# Substitutions in a minibinder against a CYTH domain-containing protein

The target is a CYTH domain-containing protein from Poribacteria bacterium.

Target sequence: MKNLEVKAKCISLELTIQNLVKLGAKHEKKMYQIDTYFNVPEGRLKLREEGLDFASLIYYHRCDTAESCYSDYHICQIHDLDSFKLILSNALGKKVTVEKTRDLWWFGNTRVHLDHVSGLGDFIELETVLRNQTKKSAWLEHNHVKDTLKIVEETLVPVSYSDLLV

Starting binder sequence: QTALERALRELEEMEEEIRRRGYDTPGVLAMYEAMRRELEEAGGEDFTDEDAEALIERYLRRYPAQ

The predicted pose of the binder on its target:
């Protein structure tokens, strides 16, 4: 899964939600996520737990820049979380665990994540899906959402949450 | 048709699409005006389609730069 994405600090969740409503975005769901990151020589590898019922293994690359950048995700649903955690922890070592509440909204092909990240605070992440559209079309939508949500340069975050937690 | 002429036409088409979709906020329109101005200043016989594409993408990545 390939995306055009940007991450920013969220100054006001209330104002951001008001702007999402103005944008015409649809609320989908709120999720609790526990992401366990493992040491890998390239990219980022994590196990994601979402509540009691869902776990996935995620391998991804992103440019670590403040500007919007392309990302590439490979996601596999897993059914034996305890075994996967044990195996990967022993084989690779754990880097860090990131816990967050994620509030998911959609505008067109853009996911808008409102995240409360334990130990870090509140964030906005935009992920404009590239499947079934041109890069130009994705940029038009992506920048419209950035503008409507008032995402500005000084709030941009150039790294993953895992890097912010050292 | 020159690379500059092709790039300016592409920008016009992109601007028409943002207006059609209702994405034509003041900030986005200002970006398009700045992008058009830089294209016109950079254009010349040595200006390539690759130069134009790189310029356009740089503006899209940096939005909102101001």
């Amino acid at each position: 899964m390939k995306n055009l994405e940007v991450k920013a600090k969220c100054i006001s969740l209330e104002l951001t939600i008001q702007n999402l409503v103005k944008l015409g975005a649809k609320h989908e769901k709120k999720m609790y996520q526990i992401d366990t990151y493992f040491n890998v020589p390239e990219g980022r590898l994590k196990l994601r737990e979402e509540g009691l019922d869902f776990a996935s293994l995620i391998y991804y690359h992103r440019c670590d820049t403040a500007e919007s950048c392309y990302s590439d995700y490979h996601i596999c649903q897993i059914h034996d979380l305890d075994s996967f955690k044990l195996i990967l922890s022993n084989a690779l070592g754990k880097k860090v665990t990131v816990e967050k509440t994620r509030d998911l909204w959609w505008f067109g092909n853009t996911r808008v994540h409102l995240d409360h990240v334990s130990g870090l605070g509140d964030f906005i992440e935009l992920e404009t899906v590239l499947r079934n559209q041109t890069k130009k079309s994705a940029w038009l939508e992506h920048n419209h959402v950035k503008d409507t949500l008032k995402i500005v340069e000084e709030t941009l975050v150039p790294v993953s949450y895992s890097d912010l937690l050292v | 048709q020159t690379a500059l002429e092709r790039a300016l036409r592409e920008l016009e088409e992109m601007e028409e699409e943002i207006r059609r979709r209702g994405y034509d906020t003041p900030g986005v329109l200002a970006m398009y005006e700045a992008m058009r101005r830089e294209l016109e200043e950079a254009g010349g016989e040595d200006f390539t389609d690759e130069d134009a594409e790189a310029l356009i993408e740089r503006y899209l990545r940096r939005y909102p730069a101001q």

Every structure and every effect on binding described here is computed rather than measured.

## Round 1: L60G

Binder L60, in helix 3, rests against target W139 and makes a backbone hydrogen bond to target N143. My prediction is that L60G weakens binding, so the starting design remains the baseline. The variant cannot be placed reliably on the target. Glycine probably costs both hydrophobic contact and helix stability.

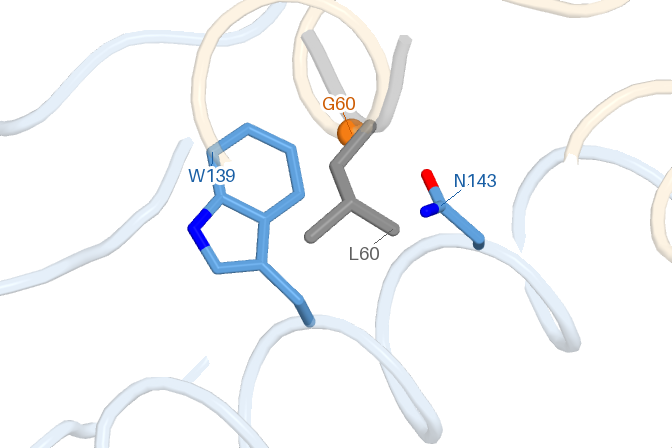
L60G beside target W139 and N143, with the old side chain gray, the new residue orange and target residues blue. Only one of the repeated predictions is pictured each time, with dashes for its possible hydrogen bonds; the text counts only contacts that most of the models share.

## Round 2: R62N

Binder R62, in the loop after helix 3, only grazes target E67. R62N versus the baseline is predicted to be weaker. Asparagine still brushes E67, but binder R61 loses its packing against target Y70. The loss of positive charge near an acidic residue may also contribute.

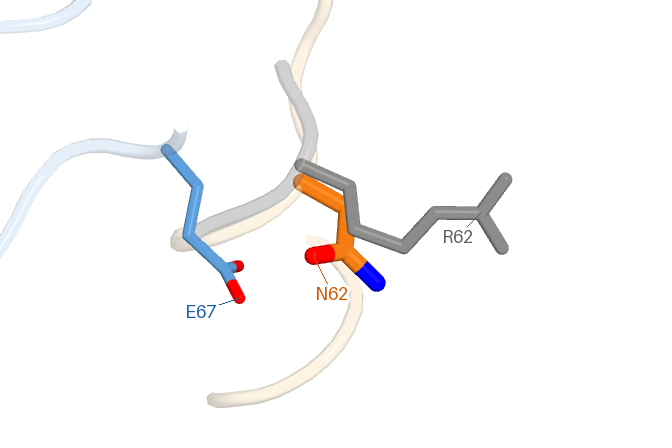
R62N beside target E67.

## Round 3: R61N

Binder R61 lies against target Y70 and W139 and hydrogen-bonds to the backbone of target S68. The substitution R61N is made, and the computed outcome for binding is a steep decline. No dependable pose emerges. Asparagine is presumably too short to span the two rings and reach that backbone.

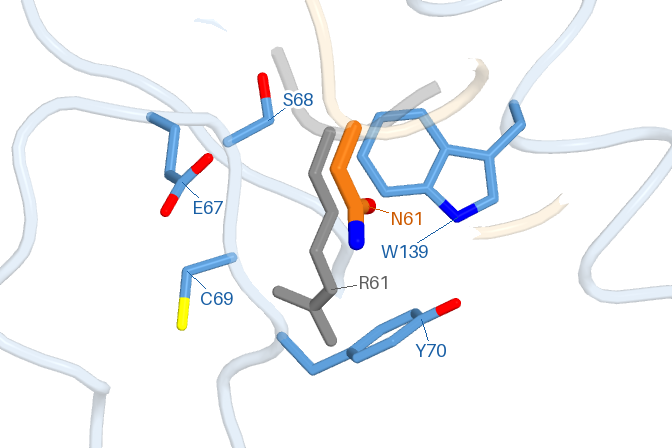
R61N with target S68, Y70 and W139.

## Round 4: R62Y

R62Y puts an aromatic ring where the binder's arginine skims target E67. If we introduce it, we expect looser binding. The variant's placement is uncertain, so contacts offer no explanation, although tyrosine, like asparagine, removes the positive charge.

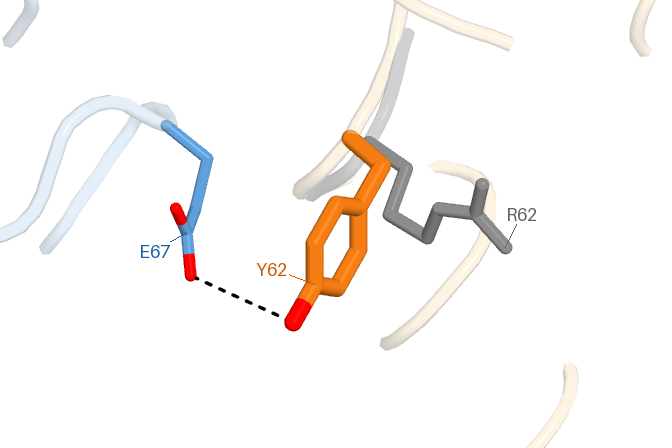
R62Y beside target E67.

## Round 5: R62P

R62P replaces the same arginine, near target E67, with proline. The variant's affinity is estimated to be far lower than the baseline's, and its binding geometry is unresolved. Besides removing the charge, proline restricts the backbone, which may displace the neighboring binder residues R61 and Y63.

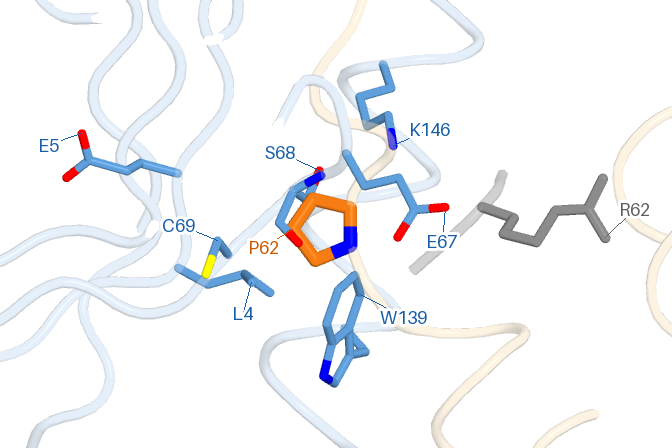
R62P laid onto the earlier design's pose, with target E67, S68, W139 and K146.

## Round 6: M14W+M31Q+R62E

All three binder residues make only glancing contacts: M14 with target K136 and L140, M31 with target N143, and R62 with target E67. My expectation is that M14W+M31Q+R62E weakens binding.

W14 settles against target K136, W139 and L140, Q31 stays marginal, and E62 forms a salt bridge with target K135. However, the binder shifts, breaking the salt bridges from its E10 and R21 to target K136 and E141. These losses may outweigh the gains, though no single substitution can be blamed.

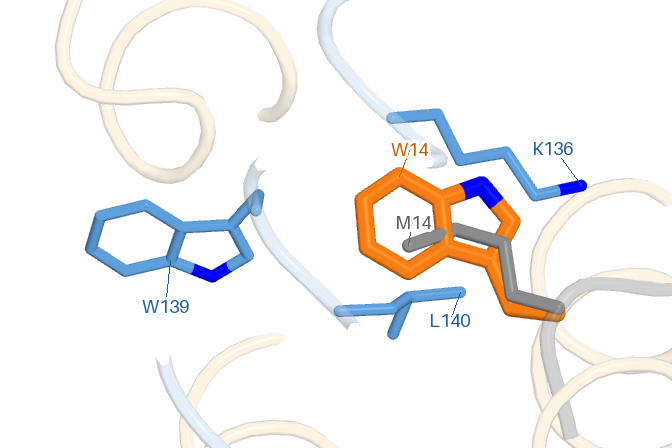
M14W with target K136, W139 and L140.

## Round 7: A65E

Binder A65, near the C-terminus, has no consistent target contact. A65E versus the baseline is modelled as roughly equivalent and is not kept. The glutamate just reaches target E153, probably too loosely for charge repulsion to matter.

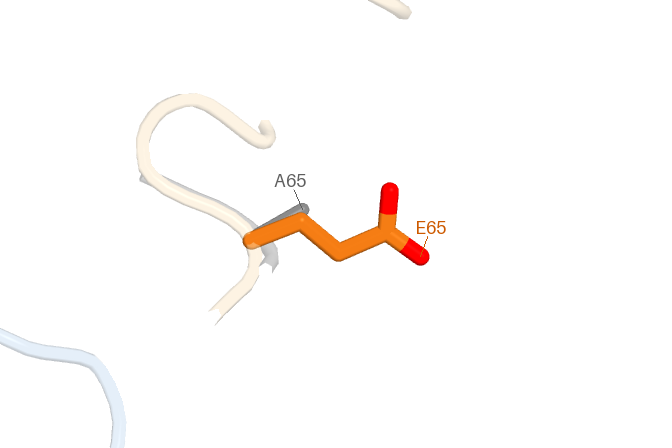
A65E, with no target residue close enough to draw.

## Round 8: L60F+Y63F+A65P

Binder L60 contacts target W139 and N143, while A65 is free. Binder Y63 sits against target N143 and D147, hydrogen-bonds to D147 and makes a backbone hydrogen bond to target K146. With L60F+Y63F+A65P, the predicted outcome for binding is an improvement, and this becomes the baseline.

F60 preserves the leucine's contacts, and P65 grazes target E153. F63 gives up the hydrogen bond to D147 and adds packing against K146, while binder G27 and V28 gain backbone hydrogen bonds to D147. Removing the hydroxyl may free that aspartate for the start of helix 2, although this round cannot separate the three substitutions.

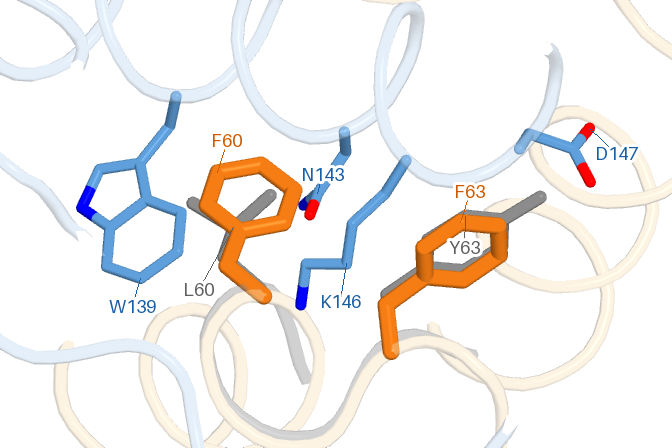
Y63F and L60F with target W139, N143, K146 and D147.

## Round 9: F63Y

Binder F63 lies against target N143, K146 and D147, and F63Y restores its hydroxyl. If we introduce it, we expect much looser binding. Tyrosine again hydrogen-bonds to D147, and binder G27 and V28 lose their backbone bonds to it. This reversal isolates the value of phenylalanine in this background and suggests that the hydroxyl competes for the aspartate.

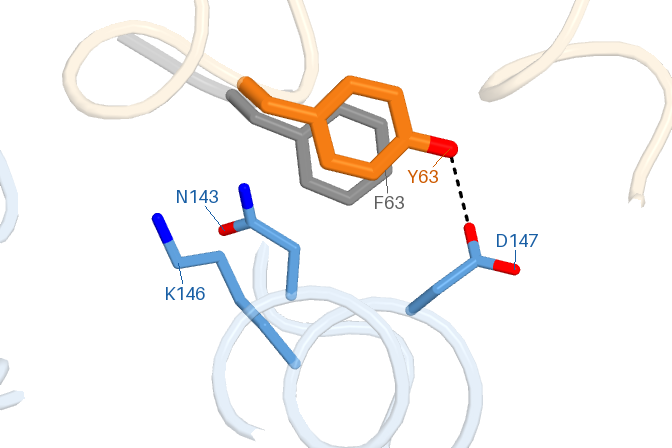
F63Y with target N143, K146 and D147.

## Round 10: T25L+G27H+F60Q

Binder T25 and G27 both hydrogen-bond to target D147, while F60 covers target W139 and bonds to target N143. The affinity of T25L+G27H+F60Q is estimated to be far below the baseline's.

In a shifted pose, L25 meets target N143 and H144, and H27 bonds to D147, but Q60 has no lasting contact. Binder R61 also loses its bond to target S68. Crowding around D147 and loss of the hydrophobic side chain at binder position 60 are both plausible causes.

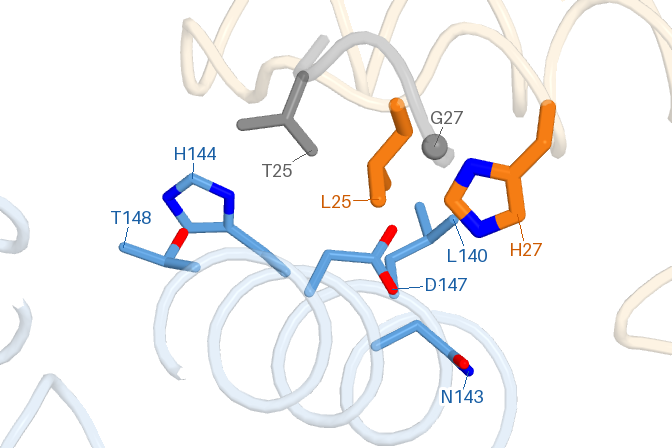
T25L and G27H with target N143, H144 and D147.

## Round 11: T25S

Binder T25, in the loop before helix 2, touches and hydrogen-bonds to target D147. My prediction is that T25S strengthens binding, and it joins the baseline.

Serine keeps the hydrogen bond without the packing. Binder E57 regains its bond to target Y70, while binder G27 and V28 lose their backbone bonds to D147, so those appear dispensable. Dropping the methyl group may let the binder seat more comfortably.

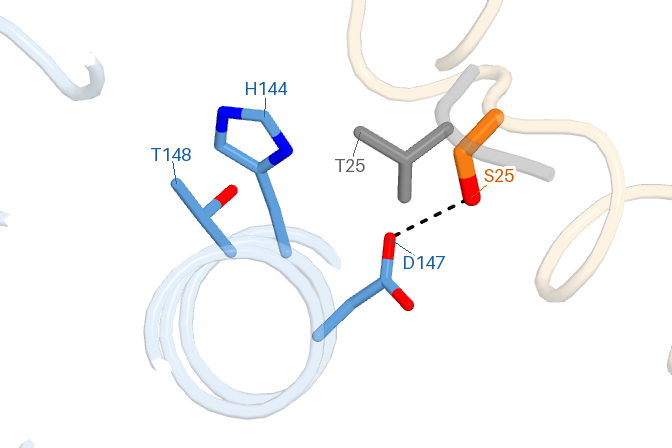
T25S with target H144, D147 and T148.

## Round 12: E57T

Binder E57, in helix 3, lies against target Y70 and W139 and hydrogen-bonds to both. E57T versus the baseline is predicted to be much weaker. Threonine holds no contact, the binder moves, and its R61 loses its bond to target S68 and packing against Y70. The short, branched side chain probably lacks the necessary reach and suits the helix less well.

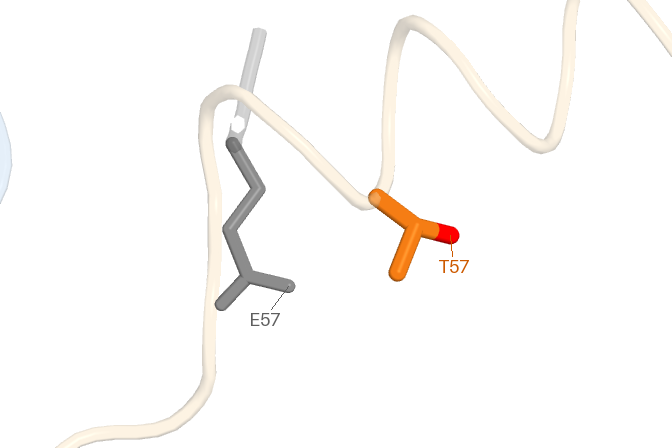
E57T with the old binder laid onto the new pose and no target residue close enough to draw.

## Round 13: Y23Q

Binder Y23, in the loop after helix 1, nestles against target F107, L140 and H144. The substitution Y23Q is made, and the computed outcome for binding is a large decline. No reliable pose is found. Flexible, polar glutamine is probably a poor replacement for a ring on this largely hydrophobic patch.

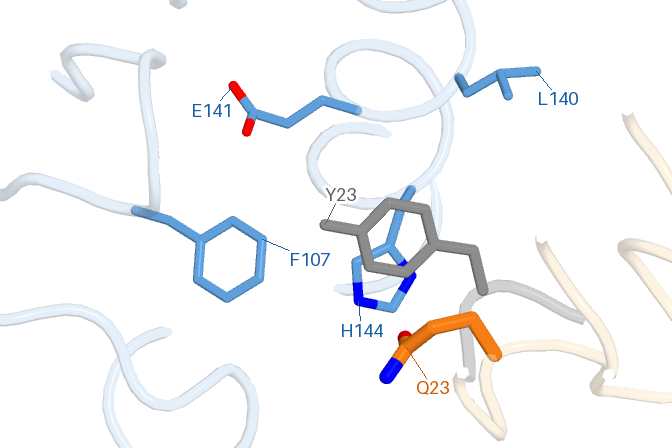
Y23Q laid onto the earlier design's pose, with target F107, L140, E141 and H144.

## Round 14: E10T+Y23L+E38D

Binder E10 forms a salt bridge with target K136, Y23 covers target F107, L140 and H144, and E38 has no regular partner. If we introduce E10T+Y23L+E38D, we expect far looser binding. The complex is again poorly defined. Leucine may be unable to replace the ring, but the other two substitutions could also contribute.

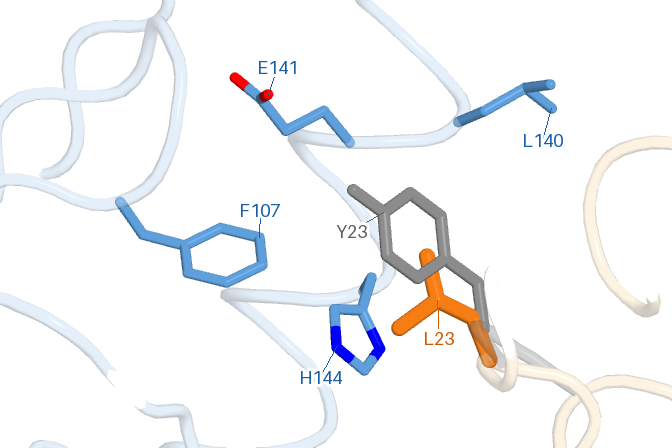
Y23L laid onto the earlier design's pose, with target F107, L140, E141 and H144.

## Round 15: F60L+F63M+P64N

Binder F60 rests on target W139, F63 on target N143 and D147, and P64 on target V152. The affinity of F60L+F63M+P64N is estimated to be far lower than the baseline's.

L60 retains the phenylalanine's contacts. M63 still packs but lacks the backbone bond to target K146, and N64 loses hold of the target. Exchanging a ring and a proline for flexible residues may loosen the loop, though the individual effects are not separated.

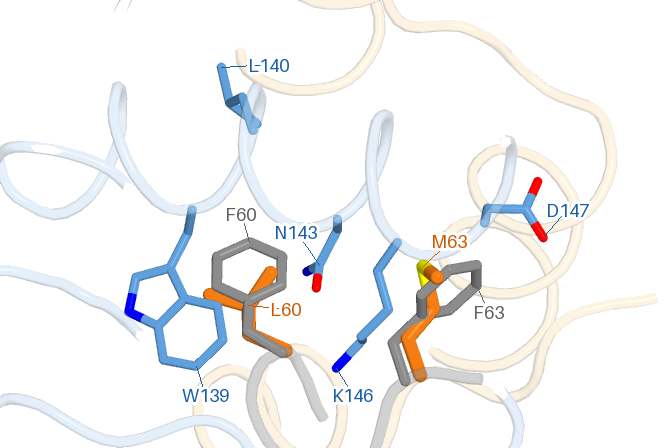
F63M and F60L with target W139, N143, K146 and D147.

## Round 16: F63H

Binder F63 lies on target N143 and D147, with a backbone bond to target K146. My expectation is that F63H greatly weakens binding. Histidine keeps the N143 and K146 contacts but trades packing on D147 for a hydrogen bond, and binder E57 parts from target Y70. As with tyrosine, a ring that bonds to D147 appears less suitable than a nonpolar one.

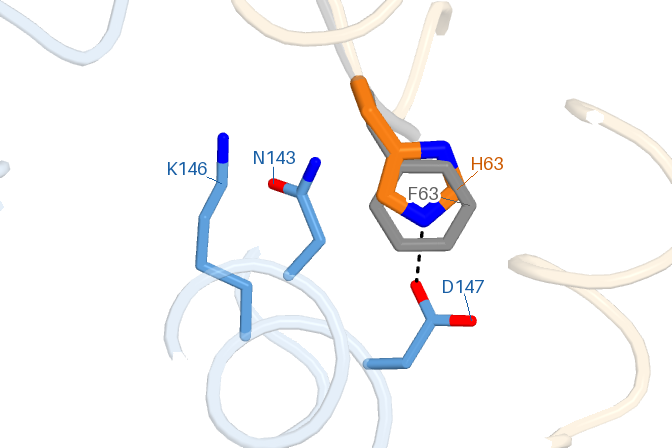
F63H with target N143, K146 and D147.

## Round 17: L8F

Binder L8, in helix 1, makes no persistent target contact. L8F versus the baseline is predicted to be stronger, and it is carried forward.

F8 also stays off the target, yet binder E17 and Y23 gain hydrogen bonds to target S137 and E141, respectively, while binder E57 leaves target Y70. The effect seems indirect, perhaps arising from altered packing among the binder's helices.

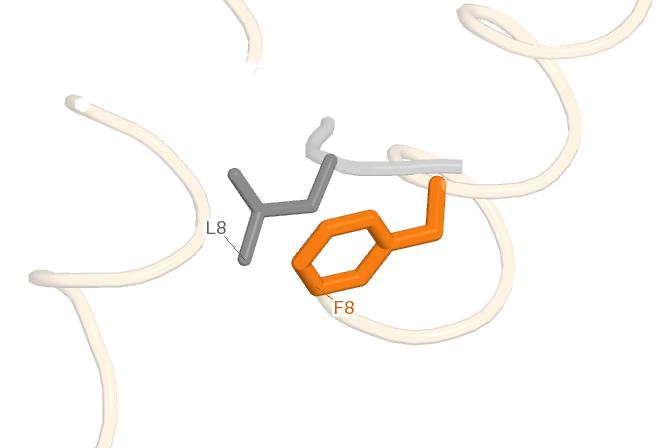
L8F, with no target residue close enough to draw.

## Round 18: P64K

In this baseline, binder P64 has no stable target contact. The substitution P64K is made, and the computed outcome for binding is essentially no change, so it is not kept. Lysine forms a salt bridge with target E153, while binder S25 loses a backbone bond to target H144. A probably exposed charge pair may only offset that loss and the added flexibility.

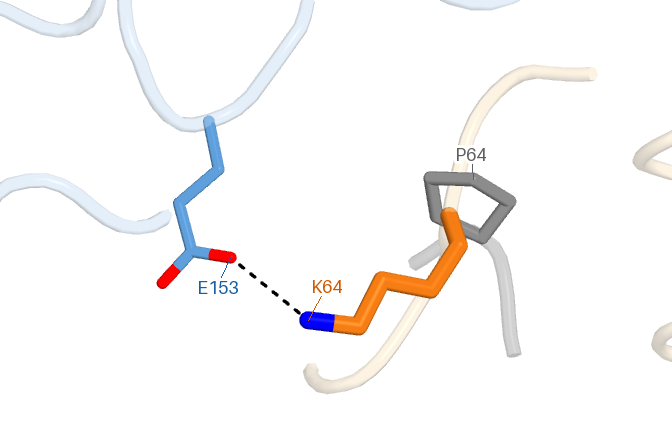
P64K beside target E153.

## The final design

The best design carries L8F+T25S+L60F+Y63F+A65P. It is predicted to bind far better than the starting design, with a confidently modelled interface.

Final binder sequence: QTALERAFRELEEMEEEIRRRGYDSPGVLAMYEAMRRELEEAGGEDFTDEDAEALIERYFRRFPPQ

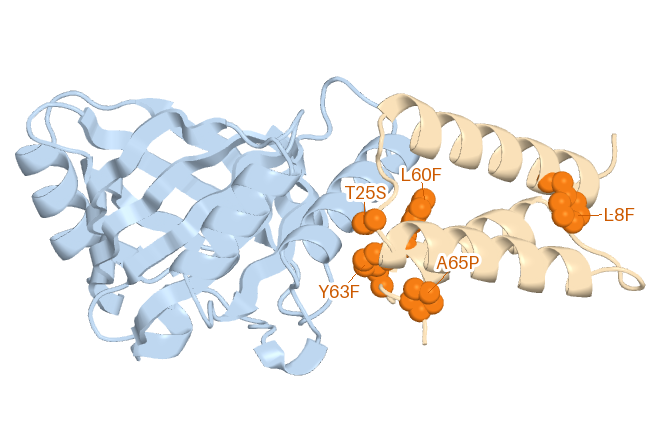
The final complex, with the target pale blue, the binder pale orange and side chains that differ from the start as orange spheres.

## What the target wants from a binder

The predictions favor aromatic side chains along the target helix spanning K136 to D147. Binder Y23 covers target F107, L140 and H144, binder F60 covers target W139, and binder F63 lies on target N143 and D147. Position 63 does best with a nonpolar ring. Position 60 appears to need hydrophobic bulk, although phenylalanine is never compared with leucine in isolation.

Around these anchors, the predictions favor serine at binder position 25 to bond with target D147, a long arginine at 61 against target W139, and arginine at 62 despite its slight contact. Glutamate is preferred to threonine at 57, though its bond to target Y70 is dispensable. Phenylalanine at 8 helps from outside the interface.

They disfavor glycine at binder position 60, proline at 62, loss of the ring at 23, and tyrosine or histidine at 63. An added hydrogen bond or salt bridge does not by itself improve predicted binding, and should be weighed against the contacts it displaces.